# A nanobody against a Nocardioides response regulator

Picture a patch of protein where helices lie beside a stretch of loop, with aromatic and aliphatic side chains set among charged ones. This was the surface that our nanobody covered on its target, a response regulator from Nocardioides.

The target sequence: MCVRSLVADDEPDIRDFIGHVLARAGHDVTTAGDGAEVLERASEDHFDLVVVDHHMPRMTGLAVADELSRASPDTKVLVMSGDLDVGREHPHFLPKPFNRGEFMAAVDSLLGLTG

The starting nanobody: DVQLVESGGGLVQPGGSLRLSCAASGFLDEDYIMSWFRQAPGKEREFIGAINYDGSLTYYAVSEKGRFTISRDNSKNTLYLQMNSLRPEDTAVYYCAASRYYTHLRVAAYYSYWGQGTLVTVSS

Modelled complex:
């Protein structure tokens, strides 16, 4: 079974890049344009990983992470932001800008031996 | 160190075609996005398009998607820009650029490596 991943960023270029990187790593990738869409999709299906930008319309990445910690506690959530203060509010944080290697290192670290 | 050298610029008539090349040397692998920008006289550098490390994703400025095609040949470490149906407003210096960072890929300030540019003149 491959890792089921949901990627949310309101910037389509980043969303496409992240989705591609994860797909090449063998993930089954779904995308979302904002935090409310993340929660809608997570209510309809299970995801092992959610990668979410903090600064999105309607709902921040931290708010998504908080809701998923209650609604889907087995789901790992990685929050991305250029705002370093966000990293103080969530244990699994990737600062922007990042490169492909930094992104995959963060994902792999978060998932550990969950394979 | 990464070095980028553009070539293929020149004078072309409106409606014509031109293919630009960017020869890269140094370390370019799965971590680099490559892009084309252009700068017309008196204007800021303008994003044209980008291509990811393995060539599978391309990104274009909305206005250029139908006329311009970006590609790369990793066996030659070369980036290409095919320009068709050229117009006088396409006259500019064309720049090749590279970055390890995919955030803000349409913004020139986020690119670490730049070529010297090649001039394209579209004139009747």
């Amino acid at each position: 079974m491959c890792v089921r991943s949901l990627v949310a960023d309101d910037e389509p270029d980043i969303r496409d890049f992240i989705g591609h990187v994860l797909a090449r790593a063998g993930h089954d990738v779904t995308t979302a344009g904002d935090g409310a869409e993340v929660l809608e999709r997570a209510s309809e299906d299970h995801f092992d990983l959610v990668v979410v930008d903090h600064h999105m319309p309607r709902m921040t990445g931290l708010a998504v992470a908080d809701e998923l910690s209650r609604a889907s506690p087995d789901t790992k959530v990685l929050v991305m932001s250029g705002d370093l203060d966000v990293g103080r509010e969530h244990p699994h944080f990737l600062p922007k800008p990042f490169n492909r290697g930094e992104f995959m290192a963060a994902v792999d670290s978060l998932l550990g031996l969950t394979g | 160190d990464v070095q980028l050298v553009e070539s293929g610029g020149g004078l072309v008539q409106p409606g014509g075609s031109l293919r630009l090349s960017c020869a890269a040397s140094g370390f370019l692998d799965e971590d680099y996005i490559m892009s084309w920008f252009r700068q017309a006289p008196g204007k800021e550098r303008e994003f044209i398009g980008a291509i990811n490390y393995d060539g599978s994703l391309t990104y274009y400025a909305v206005s250029e998607k139908g006329r311009f095609t970006i590609s790369r040949d990793n066996s030659k470490n070369t980036l290409y820009l095919q320009m068709n149906s050229l117009r006088p407003e396409d006259t500019a210096v064309y720049y090749c650029a590279a970055s390890r960072y995919y955030t803000h890929l349409r913004v020139a300030a986020y690119y670490s490596y730049w070529g010297q540019g090649t001039l394209v003149t579209v004139s009747s």

Every structure and every change in binding here was predicted by a computer model, and none was measured. I number residues sequentially along each chain, without an antibody numbering scheme.

At the outset, the nanobody's CDR2 lay along the target helix bearing Asp13, His20 and Arg24. CDR3 spanned that helix and the target loop around Pro97, and CDR1 reached target Arg100. At each step, a script made one or two substitutions in the working design, meaning the best one so far.

## CDR3 between the helix and the loop

We began with Y102L and L105I together. The binder's Tyr102 had rested on target Phe17, and its Leu105 on target Asp13. Computed binding went up, and both substitutions entered the working design. Leu102 now lay against target Phe98, Asn99 and Arg100, with a backbone-to-backbone hydrogen bond to Phe98. Ile105 touched Asp13 and Phe17, and the binder's Ile33, Asn52 and Leu57 also closed in on Phe17. Perhaps removing the bulky tyrosine let the loops settle around that ring, though this step alone could not separate the two changes.

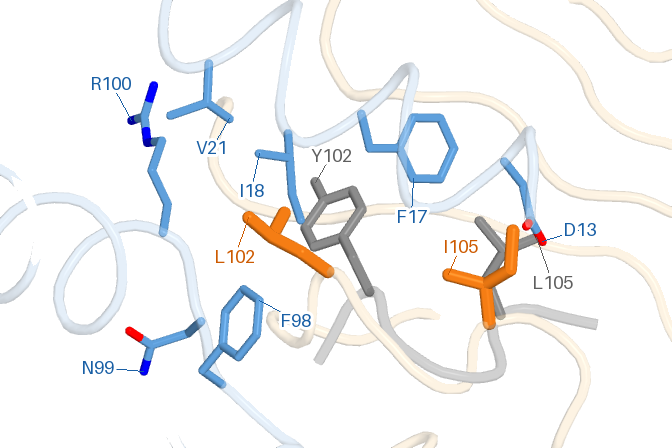
Y102L and L105I, with old side chains in gray, new ones in orange, and target residues including Asp13, Phe17 and Phe98 in blue. These views use one predicted model apiece and draw its polar contacts as dashes; the text goes by what most predictions agree on, which may be fewer bonds.

Next came R106Y, at a binder arginine that formed a salt bridge with target Asp13. Computed binding stayed about level, and the working design kept its arginine. The tyrosine leaned against Asp13, which suggested that packing there could stand in for the charge pair.

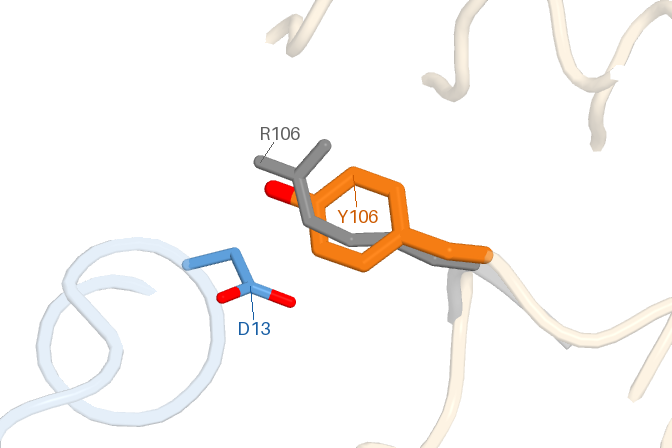
R106Y beside target Asp13.

## CDR2 along the helix

Y59M was paired with H104N. The binder's Tyr59 had covered target Pro12, Asp13, Asp16 and Phe17, hydrogen bonding to Asp16 and the Pro12 backbone, while its His104 sat on target Pro97. The result was a poorer predicted binder, and it was set aside. Met59 reached only Asp13, and Asn104 merely grazed target Lys96 and Pro97. Binder Asn52 left Phe17, although Thr103 gained a hydrogen bond to the backbone of target Phe98. Both substituted positions had lost a ring and some packing, so either could have been responsible.

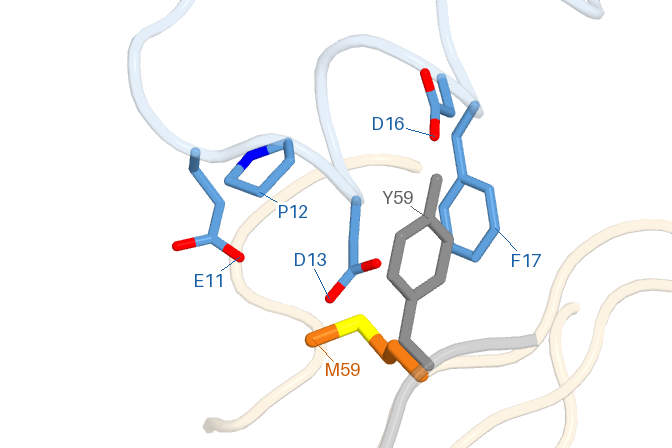
Y59M near target Pro12, Asp13, Asp16 and Phe17.

The following step combined Y53L with Y59M. Binder Tyr53 had no consistent target contact at this stage, while Tyr59 had the contacts I just described. Computed binding fell sharply, and both tyrosines stayed. The model could not place this variant with confidence. The steeper fall hinted that Tyr53 mattered, perhaps in shaping CDR2, but Y53L was never tried alone.

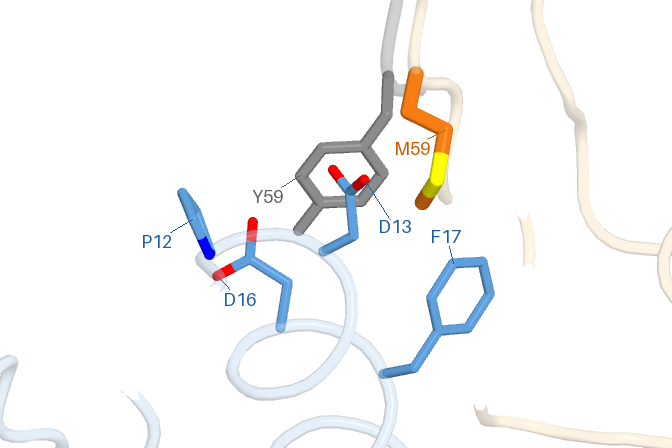
Y59M, from the pairing with Y53L, with target Pro12, Asp13, Asp16 and Phe17.

Then consider L57N, at a binder leucine lying across target Asp16, Phe17 and His20. This made a far poorer predicted binder and was dropped. There was no reliable complex to inspect, but a polar amide was plausibly a bad replacement for a hydrocarbon side chain against the phenylalanine and histidine rings.

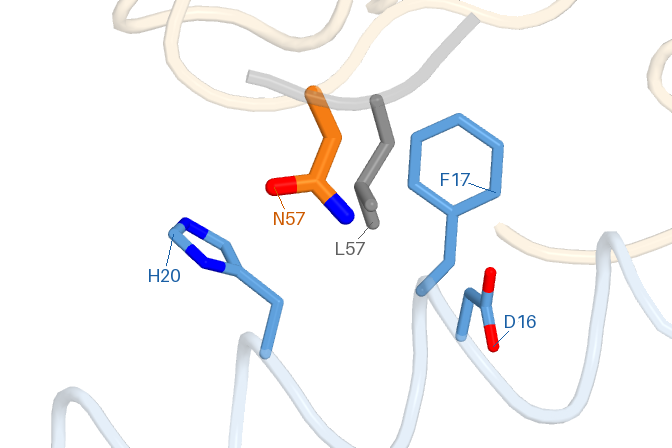
L57N facing target Asp16, Phe17 and His20.

## Around the target's arginines and Phe17

R100E changed the binder's Arg100, which brushed target Phe98, Asn99 and, by a coincidence of numbering, the target's own Arg100. Computed binding rose, and the glutamate was carried forward. It made only glancing contact with target Asn99 and Arg100, and no salt bridge appeared. The likeliest benefit was the removal of a positive charge from beside another positive charge.

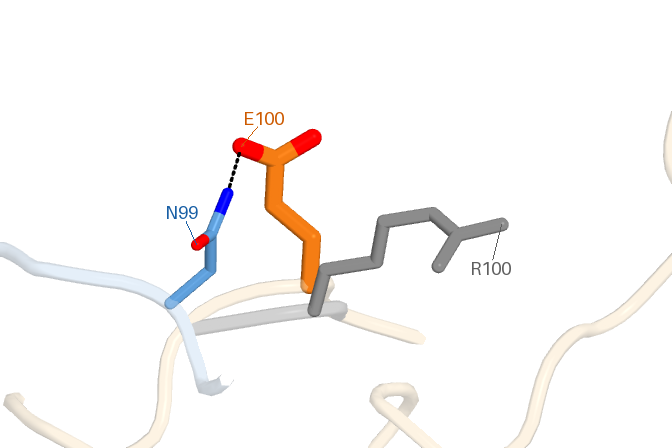
The binder's R100E next to target Asn99.

With D54N we turned to a binder aspartate that had a hydrogen bond to target His20 and a salt bridge to target Arg24. Computed binding went down a long way, so Asp54 remained. The asparagine held no lasting contact with the target. Since the two side chains are nearly the same shape, the negative charge facing Arg24 was probably what counted.

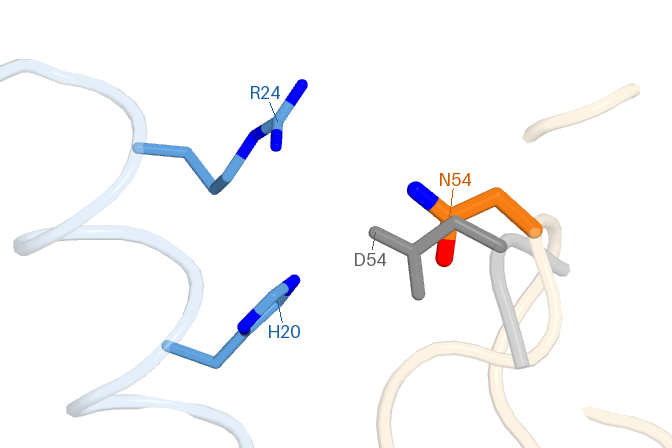
D54N with target His20 and Arg24.

L102Y put the original tyrosine back where the binder's leucine lay along target Phe98, Asn99 and Arg100. The variant was a poorer predicted binder, and leucine was retained. Tyr102 returned to target Phe17, the backbone hydrogen bond to Phe98 vanished, and the binder's Ile33, Leu57 and Ile105 all came off Phe17. This isolated the value of Leu102, and supported the idea that tyrosine kept its neighbours away from that ring.

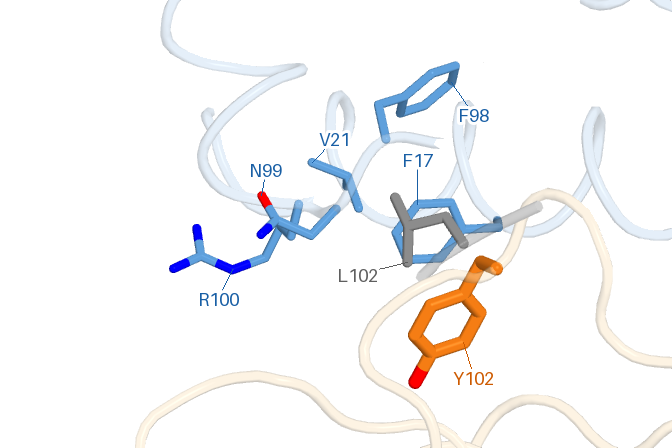
L102Y among target Phe17, Val21, Phe98, Asn99 and Arg100.

D31I and H104Y arrived together. Binder Asp31 had formed a salt bridge with target Arg100, and His104 had rested on target Pro97. The pair gave a better predicted binder, which became the working design. The backbones of binder Ile31 and Asp29 now hydrogen bonded to target Arg100, and Tyr104 covered target Lys96 as well as Pro97. Binder Tyr32 gained packing on target Phe17 and a hydrogen bond to His20. Either the larger ring at 104 or a resettled CDR1 could have outweighed the lost salt bridge.

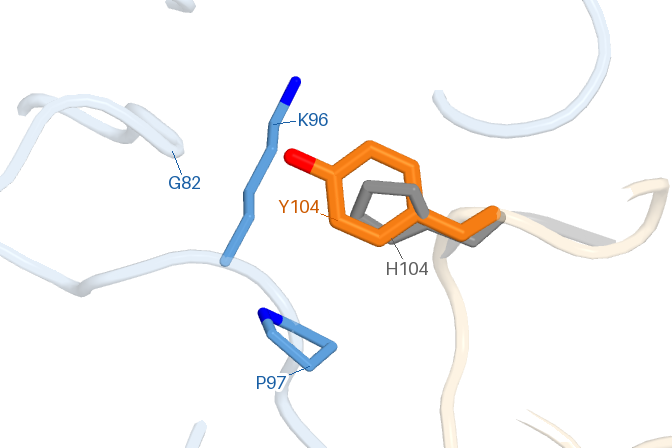
H104Y beside target Gly82, Lys96 and Pro97.

Y32V then replaced that same Tyr32, which touched target Phe17, Val21 and Arg100 besides bonding to His20. Up went computed binding, and the valine was kept. It still met Phe17 and Arg100, while binder Asn52 and Tyr53 came onto Phe17 and Leu102 reached Val21. Binder Leu57 and Tyr59 lost their hold on target Asp16. My reading is that the smaller side chain let its neighbours fit the hydrophobic patch more closely, which was worth more than the hydrogen bonds given up.

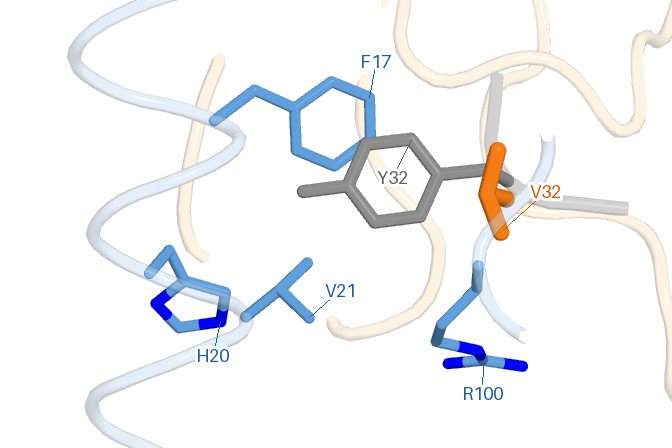
Y32V with target Phe17, His20, Val21 and Arg100.

## CDR3 from Asp13 to the Pro97 loop

R106K exchanged one positive side chain for another, where the binder's arginine both lay against target Asp13 and paired with its charge. This was a much poorer predicted binder, and it was not adopted. Lysine kept the salt bridge but not the packing. Binder Ile105 shifted from Asp13 to target Ile14, and Glu100 left target Asn99. Recall that tyrosine was tolerated here in an earlier working design. A broad, flat group against Asp13 may have mattered more than charge, though the contacts hardly explained so large a loss.

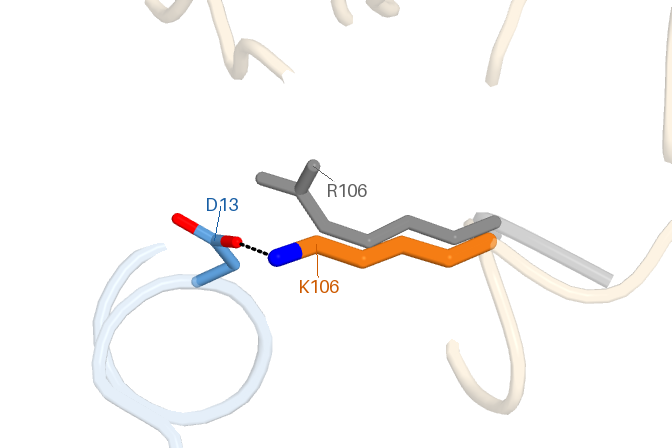
R106K opposite target Asp13.

The next step brought T103N and Y104L. Binder Thr103 was tucked among target Ile14, Lys96, Pro97 and Phe98, with Tyr104 over Lys96 and Pro97. Computed binding dropped steeply, and neither substitution was kept. No trustworthy arrangement of the two proteins emerged. Asparagine lacks threonine's methyl group and leucine lacks tyrosine's flat face, so either might have spoiled the fit.

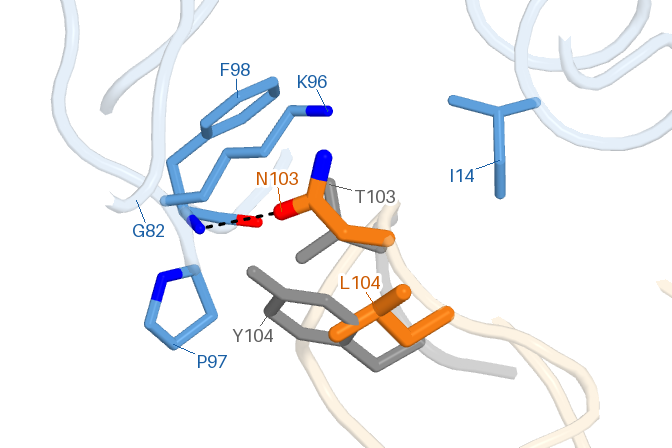
T103N and Y104L with target Ile14, Lys96, Pro97 and Phe98.

What about Y101N, at a binder tyrosine stretched along target Pro97, Phe98 and Asn99? It produced a far poorer predicted binder, so Tyr101 stayed. The model was again unsure where the nanobody belonged. A short amide presumably could not cover the length of loop that the ring had covered.

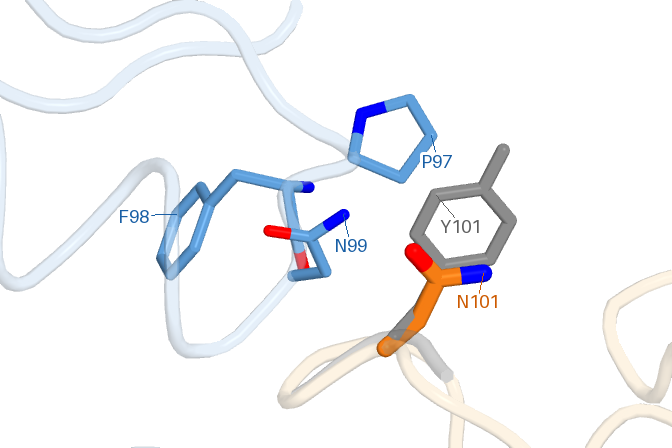
Y101N alongside target Pro97, Phe98 and Asn99.

L102E and Y104D were made together. By now binder Leu102 was surrounded by target Phe17, Val21, Phe98, Asn99, Arg100 and Phe103, and Tyr104 still lay on Lys96 and Pro97. Computed binding went down heavily, and the pair was discarded. No dependable complex was predicted. Burying a carboxylate among hydrophobic residues is costly, even with a basic residue nearby, but losing the ring at 104 may also have contributed.

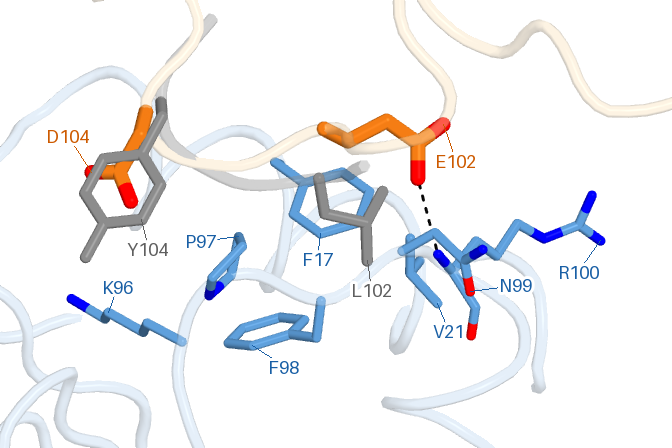
L102E and Y104D with target Phe17, Val21 and the stretch from Lys96 to Arg100.

Farther along CDR3, Y110G changed a binder tyrosine that touched target Pro97. The variant was a much poorer predicted binder and went no further. Glycine made no stable contact, while binder Ile105 picked up target Ile14. The cost probably came from uncovering the proline, and perhaps from a more flexible CDR3.

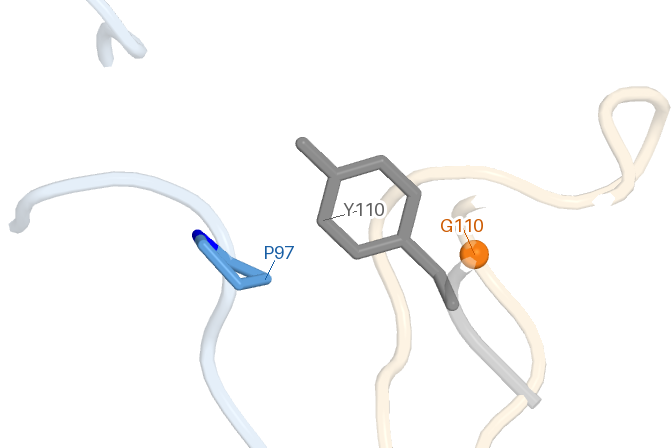
Y110G near target Pro97.

Y104V altered position 104 alone, where the binder's ring covered target Lys96 and Pro97. Computed binding went down, and the tyrosine remained. Valine only skimmed target Ile14, which binder Ile105 now touched too. A short, branched side chain apparently could not reach the loop, so being hydrophobic was not enough.

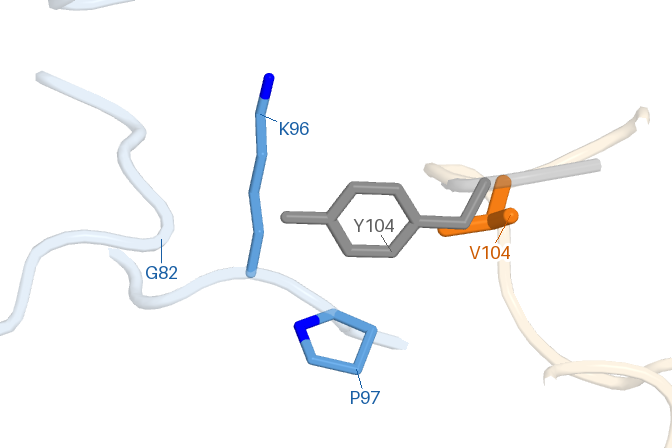
Y104V with target Gly82, Lys96 and Pro97.

In E100Q, the binder glutamate resting on target Asn99 became its neutral amide. Computed binding was essentially unchanged, and the working design kept Glu100. Glutamine sat against Asn99 as well. This fitted the view that the earlier gain came from removing arginine, with little need for a negative charge.

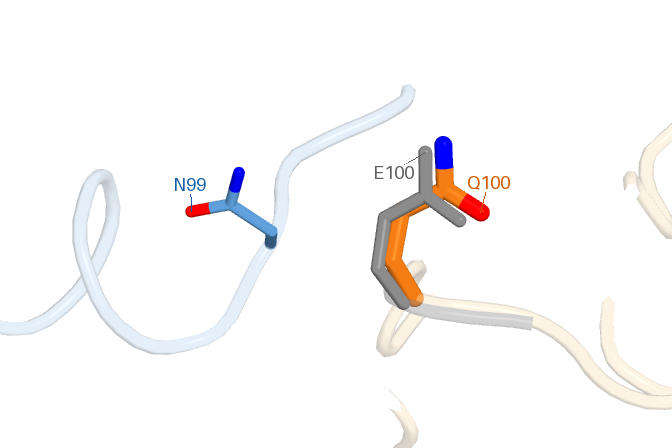
E100Q beside target Asn99.

Y101W was combined with R106K. Binder Tyr101 had lain along target Pro97, Phe98 and Asn99, and Arg106 had its packing and salt bridge at target Asp13. The combination was a poorer predicted binder and was left behind. Tryptophan touched the same loop residues, lysine kept only the salt bridge, and binder Ile105 again moved from Asp13 to Ile14. Because the loss was milder than with R106K alone, the larger ring may have compensated in part, though it was never tested with Arg106 present.

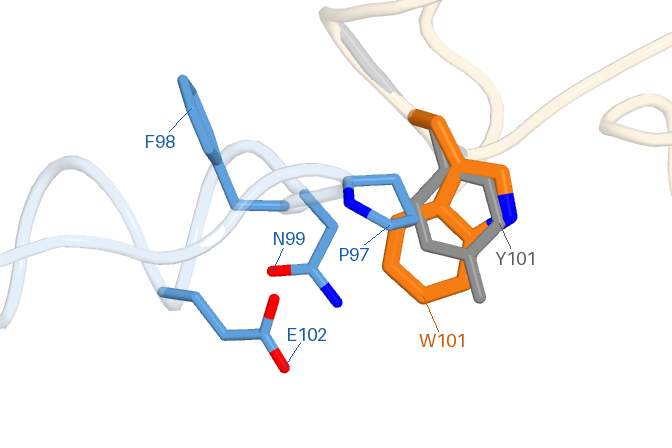
Y101W against target Pro97, Phe98 and Asn99.

Y104F also came paired with R106K, changing the binder ring on target Lys96 and Pro97 along with the arginine on target Asp13. Computed binding fell a great deal, and the working design stood. Phenylalanine preserved the ring's contacts, and lysine again formed the salt bridge without the packing. R106K alone had caused a large loss, so this said little about the tyrosine's hydroxyl.

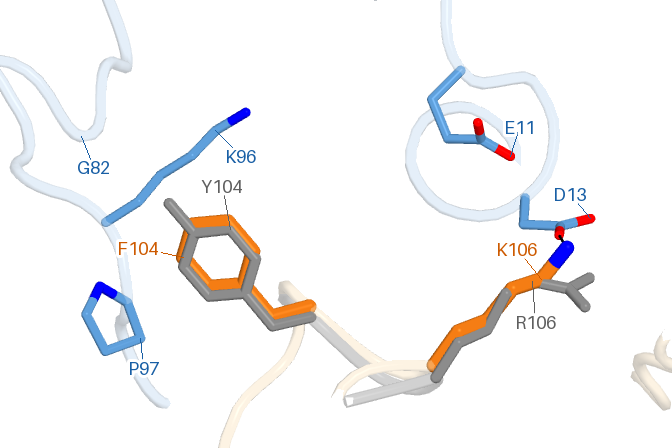
Y104F and R106K with target Asp13, Lys96 and Pro97.

## The whole interface

The best design was therefore the one that emerged from the Y32V step, carrying D31I, Y32V, R100E, Y102L, H104Y and L105I. It was a far better predicted binder than the starting nanobody, and its interface was modelled with confidence.

Its sequence: DVQLVESGGGLVQPGGSLRLSCAASGFLDEIVIMSWFRQAPGKEREFIGAINYDGSLTYYAVSEKGRFTISRDNSKNTLYLQMNSLRPEDTAVYYCAASEYLTYIRVAAYYSYWGQGTLVTVSS

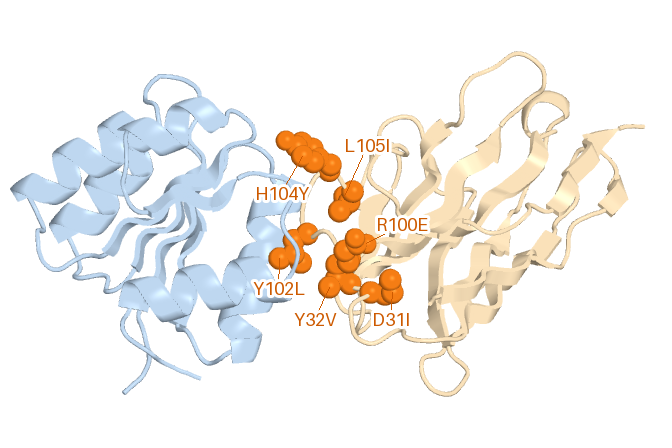
The final complex, with the target in pale blue, the binder in pale orange, and side chains that differ from the start as orange spheres.

So what did this target want? At the centre, the predictions favored modest aliphatic side chains around target Phe17. Binder Leu102 reached into the patch formed by Phe17, Val21, Phe98 and Phe103 and bonded to the Phe98 backbone, with Val32, Leu57 and Ile105 also gathered on Phe17. Over the target's Pro97 loop, they favored aromatic rings at binder positions 101, 104 and 110. Binder Thr103, Tyr53 and Tyr59 looked worth keeping too, although they were changed only in pairs.

At the charged edges, the predictions favored the binder's Asp54 opposite target Arg24, and a side chain at 106 able to lie against target Asp13, as arginine and tyrosine did. Glutamate or glutamine suited binder position 100. The things to avoid were arginine at 100, lysine at 106, tyrosine at 32 or 102, a neutral amide at 54, and small or polar replacements for Leu57 and the rings covering the loop.